The surface this antibody Fv covers on its target, a bacterial DUF1653 domain-containing protein, is a patchwork of strands and loops. It includes a cluster of aromatic side chains, a lysine followed by two glycines, and a stretch of backbone available for hydrogen bonding.

Target: MNKERYFRHFKGGLYKMITVAKDSETLERMVVYQALYGEKGFWVRPEKMFFETVVRDGIEIPRFKEIMEEEISIL

Starting design: VH: QVQLQQSGPRLVRPSQTLSLTCAISGDSITNGLPAWSWIRQSPSRGLEWLGYTYYRSRWQNDYAVSVKSRITVNPDTSRNQFTLQLNSVTPEDTALYYCARMKLDHAFVIVDYWGQGTLVTVSS VL: QSALTQPASVSGSPGQSITISCTGTSSSNIDHNDVTWYQQHPDKAPKVLLYYVSSRASGVSSRFSGSKSGNTASLTISGLQAEDQADYHCSSWDTNLGYVFGGGTKLTVL

Folding the sequences together gives this model.
């Protein structure tokens, strides 16, 4: 059974991961995800970029931090 | 149409707290899409984002590293307003202050509505 | 100084094209394609021209175009007009510092 996976982008937006797919031409792994705000559009980006870390005020943080479903209600 | 109307004093003495208010019409402060922001402009520093507040199930804030120890941005949902408080001001805080609506997207940022601006002078 | 570097001034004649650069510094980088450009006429608040490097805001003339190569974004204005005389600001979300602007470029149309 697939469990829903939720993420918070470092700018604060909330997203749900849909799946990881392959680019048919490059074979690069791509995360497919959906915004939980606005028009709730679908996005795709390289898996490496989705899971990379960034630096904020000298501290490494994930570009997309995985969060629990209950955190969605609070947020 | 969204409009942002600022109010607050134009002269503040060093070491005091600068306080400004931004009233929103044409949108709700509890709109979870934008962030409600303060940006200032001076000849020496140009445009500087100071910080914002936004509502997604609860109120959250983010502040520019350069001022985060001195700044607070607060919503007032009953008046559909938000405020800036900047503590312990010095003459370097003299600037034209704008409130603004920021569209935050993980891919880009747009400041799409600006208040009229308030020139605040910090001097003794 | 400013987290993003822009030339202080640029000039051009009516009908010409000009380009304004916006470069990340040693202490600041443009995060991927998160680049926004604003036009500011005297005594007015900035107005968005381009976002996401090259997407034009509603109502913005196609004379305004944008590009990015590496850590440098560029705004190009073709067919210069007198009304284009203004200050131009780039911006990006610096993951370390937050939302940052360039120092601004004063465009003079001669």
């Amino acid at each position: 059974m697939n469990k829903e996976r939720y993420f918070r982008h470092f700018k604060g937006g909330l997203y749900k991961m849909i799946t990881v797919a392959k680019d048919s031409e490059t074979l690069e792994r791509m995360v497919v995800y959906q915004a939980l705000y606005g028009e709730k559009g679908f996005w795709v980006r390289p898996e490496k970029m989705f899971f990379e870390t960034v630096v904020r005020d000298g501290i490494e943080i994930p570009r997309f931090k995985e969060i629990m479903e209950e955190e969605i209600s609070i947020l | 149409q969204v409009q942002l109307q600022q109010s607050g004093p134009r002269l503040v003495r060093p070491s005091q707290t600068l306080s400004l208010t931004c009233a929103i019409s044409g949108d709700s402060i509890t709109n979870g899409l934008p962030a409600w922001s303060w940006i200032r402009q001076s000849p020496s520093r140009g445009l500087e984002w100071l910080g914002y507040t936004y509502y997604r199930s609860r109120w959250q804030n983010d502040y520019a590293v350069s001022v985060k120890s001195r700044i607070t941005v607060n919503p007032d949902t009953s008046r559909n307003q938000f405020t800036l408080q900047l503590n312990s001001v010095t003459p370097e805080d003299t600037a034209l202050y704008y409130c603004a609506r920021m569209k935050l997207d993980h891919a880009f940022v747009i400041v799409d509505y600006w208040g009229q601006g308030t020139l605040v002078t910090v001097s003794s | 100084q400013s987290a993003l570097t822009q030339p202080a001034s640029v000039s051009g004649s009516p009908g010409q094209s000009i380009t304004i650069s916006c470069t990340g510094t040693s202490s600041s980088n443009i995060d991927h394609n998160d680049v926004t450009w604003y036009q500011q006429h005297p005594d007015k608040a900035p107005k968005v021209l381009l976002y996401y490097v090259s997407s034009r805001a509603s109502g913005v003339s196609s004379r305004f175009s944008g590009s990015k190569s590496g850590n440098t974004a560029s705004l190009t204005i073709s067919g210069l007009q007198a009304e284009d005389q203004a200050d131009y600001h780039c911006s990006s979300w610096d993951t370390n510092l937050g939302y940052v602007f360039g120092g601004g470029t004063k465009l003079t149309v001669l």

Every structure and every change in binding described here comes from computation, not from measurement. Numbering runs sequentially along each chain. Each mutant is made from the best design so far, the incumbent, and compared with it.

The first mutant is heavy-chain L33P + light-chain N96F. The leucine rests against target Y37 and G38, while the asparagine hydrogen-bonds along target V55 to G58. The pair seems to diminish predicted affinity sharply. No reliable pose emerges. Phenylalanine cannot make asparagine's side-chain hydrogen bonds and proline may distort CDR-H1, so either could be responsible.

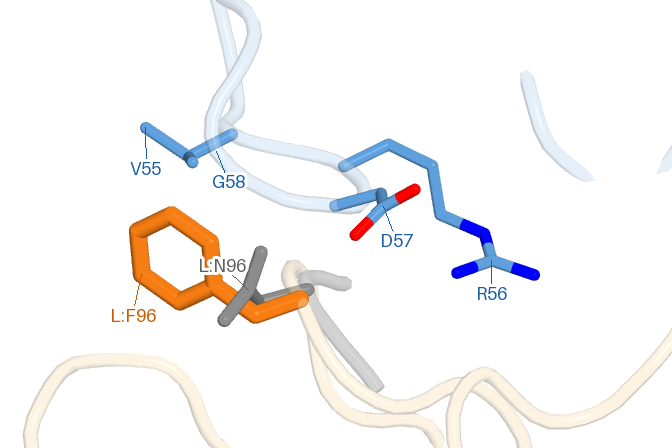
Light-chain N96F is overlaid on the earlier pose near target V55 to G58, with the old side chain gray, the new one orange and the target blue. Here and below, any dashes link polar atoms that lie close in one sampled model; a bond that most other predictions lack is treated as absent in the text.

In heavy-chain H106G + light-chain T95D, the original histidine sits among target H9, Y15, Y33, W43 and F64, hydrogen-bonding to both tyrosines and R45. The threonine touches target F10 and V54. The predicted outcome for engagement is a large loss, with no dependable pose. Glycine probably leaves the aromatic pocket empty, while aspartate brings charge to a nonpolar patch.

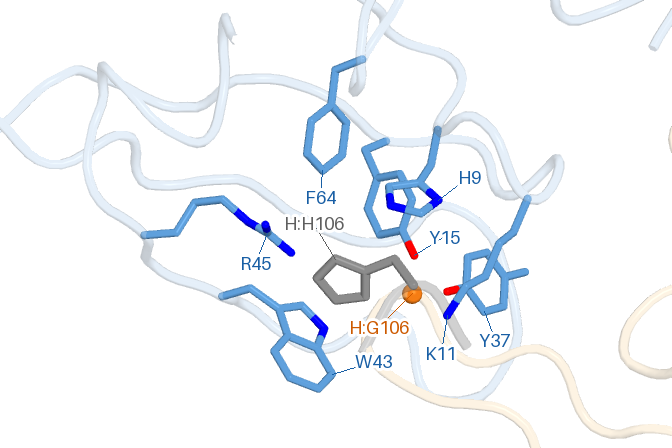
Heavy-chain H106G is overlaid on the earlier pose among target H9, Y15, W43 and F64.

Next comes heavy-chain L33W + Y52D + H106F with light-chain L97E. In order, the old residues touch target Y37 and G38, graze target K11, fill the aromatic pocket and graze target R56. In the model, the set appears to be roughly neutral and is not kept. Tryptophan retains leucine's partners, and neither acid makes steady contact. Phenylalanine occupies the pocket without histidine's side-chain hydrogen bonds, suggesting that ring packing does much of the work there.

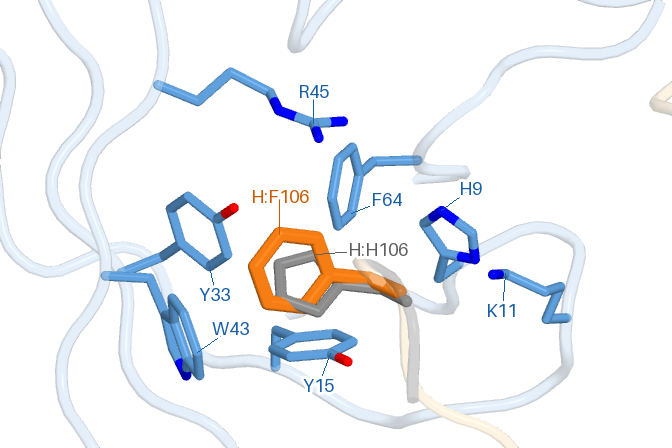
Heavy-chain H106F is shown with target H9, Y15, Y33, W43 and R45.

Light-chain D34N + N96L replaces an aspartate salt-bridged to target K11 and the asparagine that follows target V55 to G58. This seems to diminish computed affinity greatly. The pose is uncertain, but losing both a charge pair and an amide's hydrogen bonds is a plausible cause.

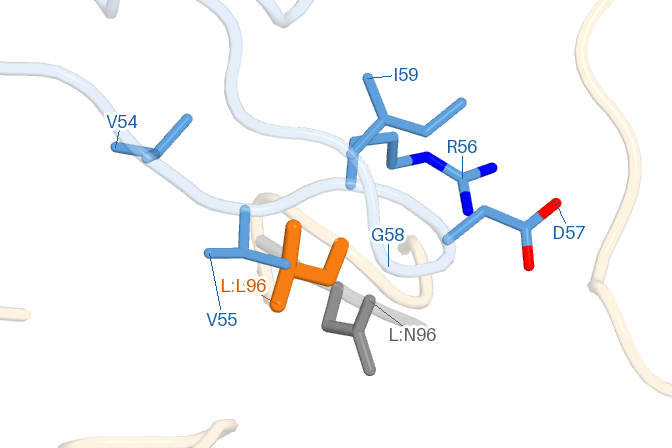
Light-chain N96L is overlaid on the earlier pose beside target V54 to I59.

Heavy-chain D105M + H106Q changes the pocket histidine and its CDR-H3 neighbor, both of which bond to target K11 through their backbones. The expected outcome for engagement is a loss, and the binder cannot be placed with confidence. Glutamine offers hydrogen bonds but no ring, which may suit the pocket poorly, though methionine could share the blame.

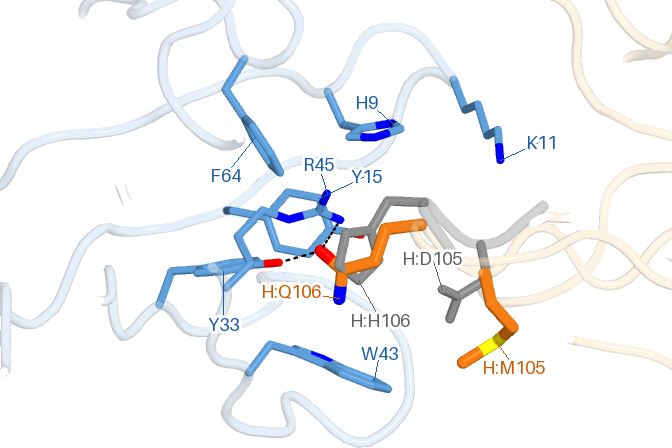
Heavy-chain D105M + H106Q is shown with target K11, Y15, Y33 and W43.

Heavy-chain H106P + light-chain T95D alters the same histidine and the threonine lying on target F10 and V54. The combination appears to compromise modelled binding severely. With no trustworthy pose, we can only infer that proline fills the pocket badly or bends the loop, and that aspartate may be unwelcome among nonpolar neighbors.

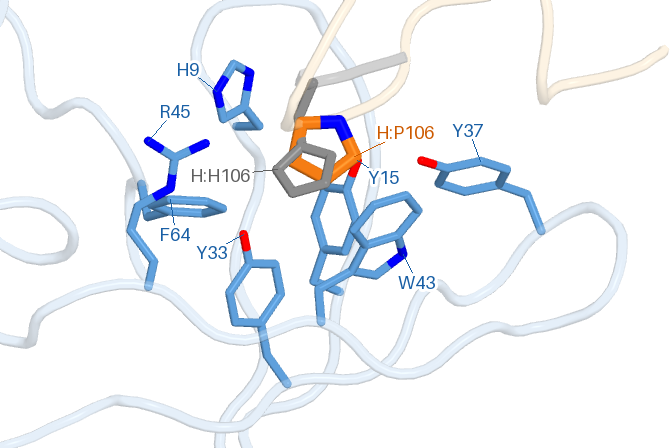
Heavy-chain H106P is shown with target H9, Y15, Y33 and W43.

In heavy-chain R58V + light-chain D31W, the outgoing arginine only brushes target I74, whereas the aspartate pairs with target R63. The mutations seem to diminish predicted affinity. The lost salt bridge is the more obvious suspect, but the pose is unresolved and neither mutation is tested alone.

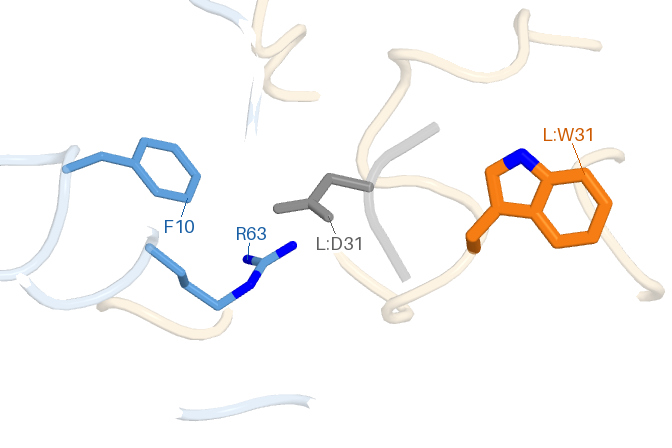
Light-chain D31W is overlaid on the earlier pose near target F10 and R63.

Heavy-chain L33S + Y54F + S57N + D105S spans all three heavy-chain CDRs. Beforehand, the leucine touches target Y37 and G38, the tyrosine grazes target K11 and G12, the serine meets target S73 to L75, and the aspartate's backbone bonds to target K11. The predicted outcome is improved engagement, and this mutant becomes the incumbent.

Heavy-chain F54 now lies against target G12, heavy-chain N57 reaches target L14, and the unchanged heavy-chain Q60 gains a bond to the backbone of target G12. Heavy-chain S33 has no steady partner, while S105 keeps its backbone bond. A closer seating of CDR-H2 may explain the gain, but no single mutation can claim it.

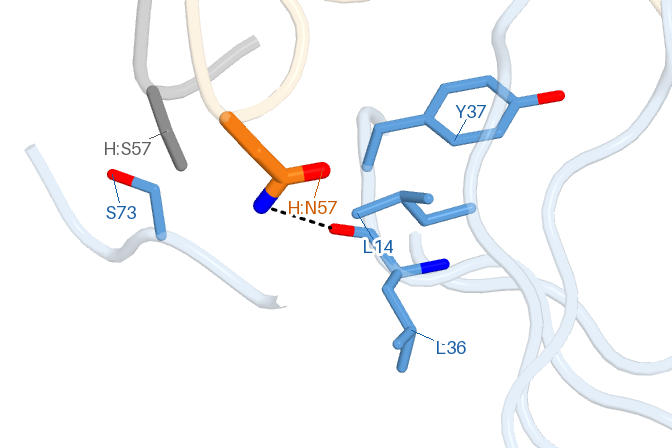
Heavy-chain S57N is shown near target L14, Y37 and S73, with the old binder overlaid on the new pose.

From this incumbent comes heavy-chain R56Q + N57S + L104F with light-chain T95L. The arginine touches target Y37, the asparagine target L14 and the threonine target F10 and V54, while the leucine skims target K11 and Y37. The set appears to compromise computed binding and is dropped. Glutamine bonds to the backbone of target L14, serine bonds to that of target E71, and phenylalanine covers target K11 to G13 and Y37. However, light-chain L95 lacks threonine's bond to the backbone of target V55, and heavy-chain S105 releases target K11. Such losses may outweigh the additions, though the contacts do not settle it.

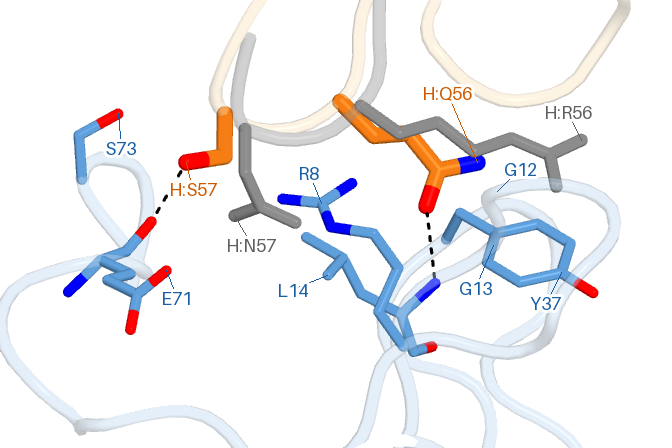
Heavy-chain R56Q + N57S is shown near target L14, Y37 and E71, with the old binder overlaid on the new pose.

Heavy-chain R56Q + Q60Y replaces the arginine on target Y37 and the glutamine bonded to target G12. The pair seems to enhance predicted affinity, and both mutations are carried forward. The new glutamine nestles against target G13, L14 and Y37 and bonds to the L14 backbone, while the tyrosine lies across target R8 and L14. Heavy-chain Y52 gains a bond to the backbone of target K11, and heavy-chain R58 no longer crowds the like-charged target R8. Better packing and less repulsion probably both help.

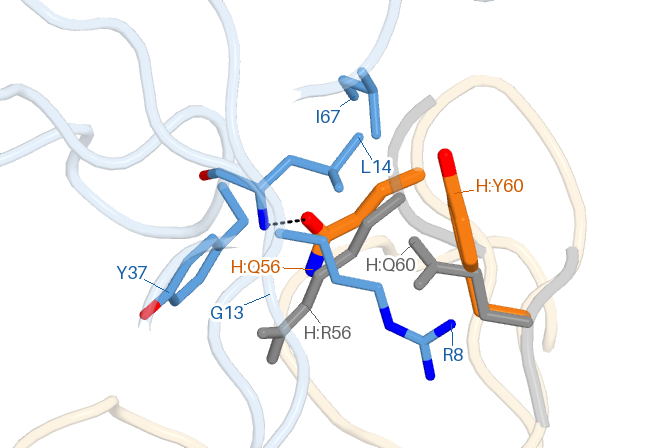
Heavy-chain R56Q + Q60Y is shown near target R8, G13, L14 and Y37, with the old binder overlaid on the new pose.

Heavy-chain N57S + light-chain L97I changes an asparagine now resting on target L75 and a leucine just within reach of target R56. The computed outcome for engagement is essentially no change, so the incumbent stays. Serine touches target I72 and L75, and isoleucine remains peripheral, suggesting room for conservative swaps.

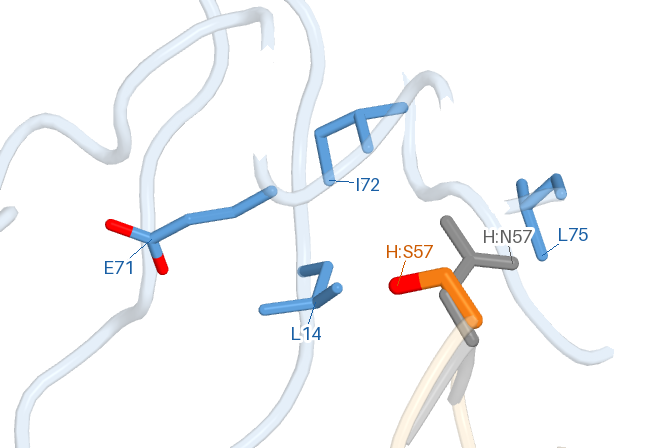
Heavy-chain N57S is shown with target L14, E71, I72 and L75.

Heavy-chain F54H + Y60F comes with light-chain D31Y + W93Q. The old heavy-chain rings cover target G12, G13, R8 and L14. The aspartate now pairs with target K11, and the tryptophan lies against target F10 and K11. In the model, these mutations appear to compromise binding badly, leaving no reliable pose. Removing both a countercharge and an aromatic wall from the target lysine could be costly, although the heavy-chain changes may contribute.

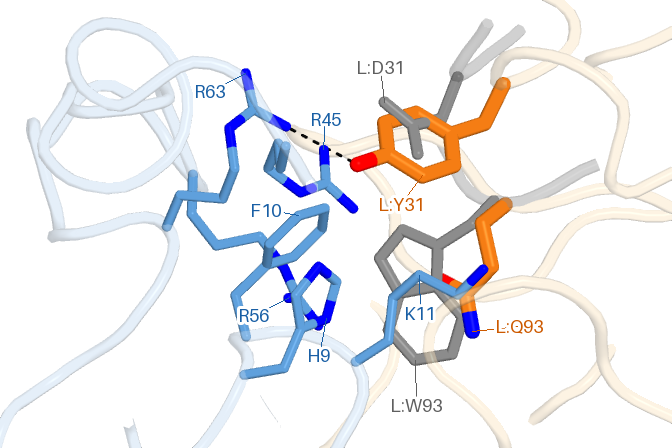
Light-chain D31Y + W93Q is shown with target F10, K11 and R63.

Heavy-chain H106W + light-chain W93D exchanges the pocket histidine and the tryptophan on target F10 and K11. This seems to diminish expected affinity steeply, and the pose is uncertain. Tryptophan may be too bulky for a pocket that accepts phenylalanine, and aspartate cannot supply the broad packing surface lost from the light chain.

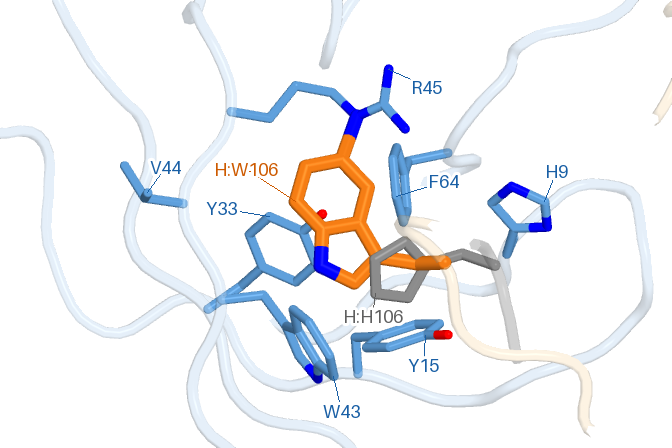
Heavy-chain H106W is shown with target H9, Y15, Y33, W43 and F64.

Heavy-chain F54G + light-chain D34L replaces the ring over target G12 and G13 and an acid paired with target K11. The predicted outcome for engagement is a large loss. Glycine makes no steady contact, leucine only grazes the lysine, and heavy-chain Y60 slips from target R8 and L14 onto G12. The missing ring and salt bridge are both likely contributors.

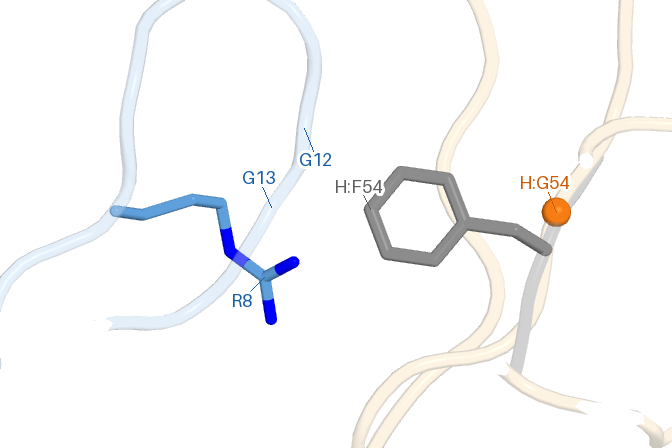
Heavy-chain F54G is shown with target R8, G12 and G13.

In heavy-chain Y52W + R58W, the original tyrosine bonds to the backbone of target K11, and the arginine pairs with target E71 and touches L75. The pair appears to be neutral for modelled binding and is not kept. Heavy-chain W52 scarcely reaches the lysine, while W58 spreads over target R8, I67, E71 and I72. New packing may offset the lost polar contacts, or those contacts may be worth little.

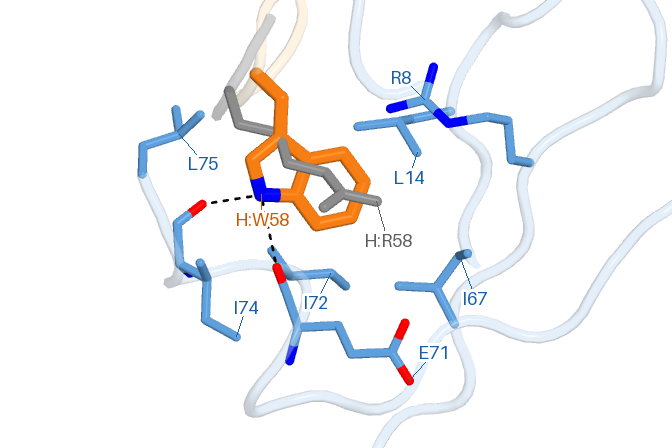
Heavy-chain R58W is shown with target R8, I67, E71 and I72.

Heavy-chain Y52F + R58N revisits those partners of target K11 and E71. It seems to leave predicted affinity intact, and the incumbent stands. Both new residues make only glancing contact, which supports the idea that the original hydrogen bond and salt bridge are dispensable.

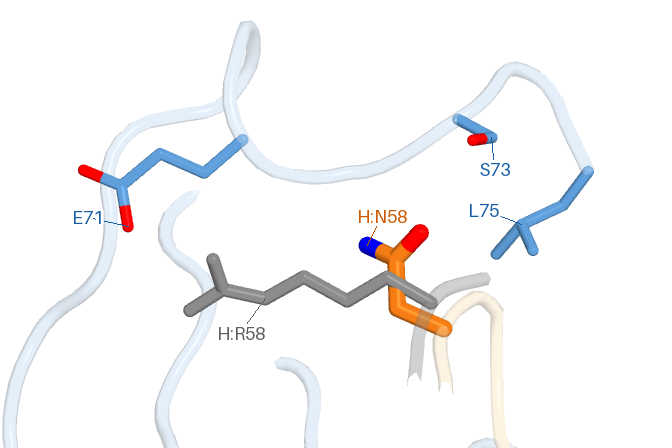
Heavy-chain R58N is shown with target E71, S73 and L75.

Heavy-chain F54Y + S105D returns two positions to their starting residues. The phenylalanine covers target G12 and G13, and the serine skims target K11, Y15 and Y37. The computed outcome for engagement is an improvement, making this the incumbent. Tyrosine keeps the packing and adds a bond to the backbone of target G13, aspartate leans on target W43, and heavy-chain H106 gains a bond to target Y15. Either mutation could be responsible, and the result suggests that their opposites were passengers in the earlier four-mutation gain.

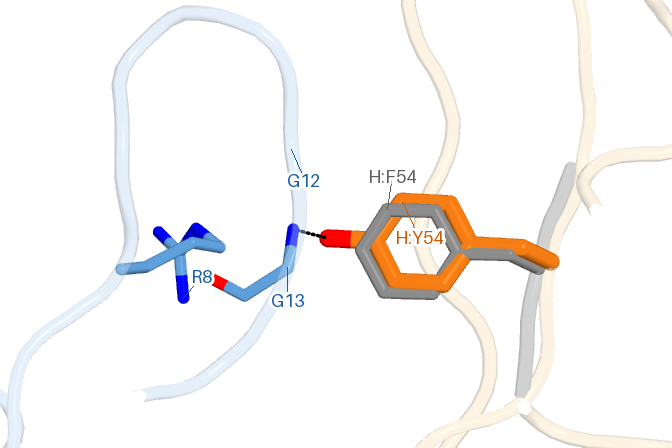
Heavy-chain F54Y is shown with target R8, G12 and G13.

Heavy-chain Y52R + Y60F changes one tyrosine bonded to the backbone of target K11 and another that covers target R8 and L14 and now bonds to E71. The pair appears to compromise predicted binding severely and is rejected. Arginine keeps the backbone bond, and phenylalanine keeps the packing but cannot bond to target E71. Heavy-chain D62 switches its salt bridge from target R56 to target R8. Since neutral rings are tolerated at heavy-chain 52, positive charge near the target lysine is a plausible cause, as is the missing hydroxyl at heavy-chain 60.

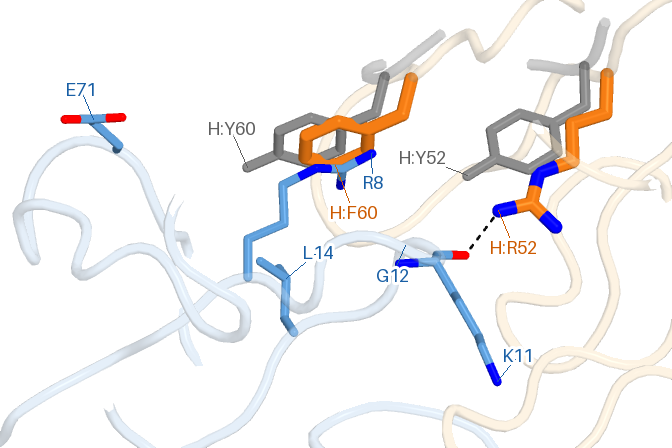
Heavy-chain Y52R + Y60F is shown with target R8, K11, L14 and E71.

The best design overall is therefore the incumbent formed by heavy-chain F54Y + S105D. It differs from the start by heavy-chain L33S + R56Q + S57N + Q60Y, has a confidently modelled interface, and is predicted to bind far better.

Final design: VH: QVQLQQSGPRLVRPSQTLSLTCAISGDSITNGSPAWSWIRQSPSRGLEWLGYTYYQNRWYNDYAVSVKSRITVNPDTSRNQFTLQLNSVTPEDTALYYCARMKLDHAFVIVDYWGQGTLVTVSS VL: QSALTQPASVSGSPGQSITISCTGTSSSNIDHNDVTWYQQHPDKAPKVLLYYVSSRASGVSSRFSGSKSGNTASLTISGLQAEDQADYHCSSWDTNLGYVFGGGTKLTVL

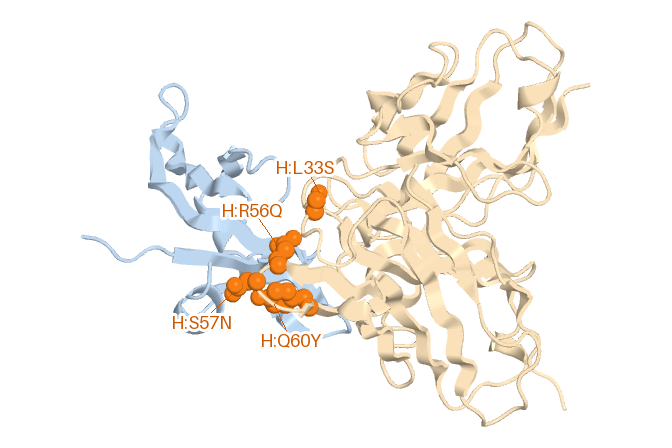
The whole final complex is shown with the target pale blue, the binder pale orange and the side chains that differ from the start as orange spheres.

Because the mutations always come in groups, the preferences at single positions remain inferences. The predictions favor a modest ring, histidine or phenylalanine, at heavy-chain 106 in the target's aromatic pocket. They favor surrounding target K11 with acids at light-chain 31 and 34 and tryptophan at light-chain 93, and following target V54 to G58 with the small, neutral, polar light-chain T95 and N96. In CDR-H2 they favor tyrosine at 54 over the target's glycines, glutamine at 56 against the backbone of target L14, and tyrosine at 60 across target R8 and L14. The best design also retains heavy-chain framework D62 and K68, paired with target R56 and D57.

Heavy-chain 33, 57 and 58 and light-chain 97 look more forgiving, as does heavy-chain 52, with the possible exception of positive charge. The predictions argue against emptying or overfilling the pocket, placing proline in contact loops, stripping target K11 of its partners, and trading the backbone-binding residues of CDR-L3 for hydrophobic or acidic ones.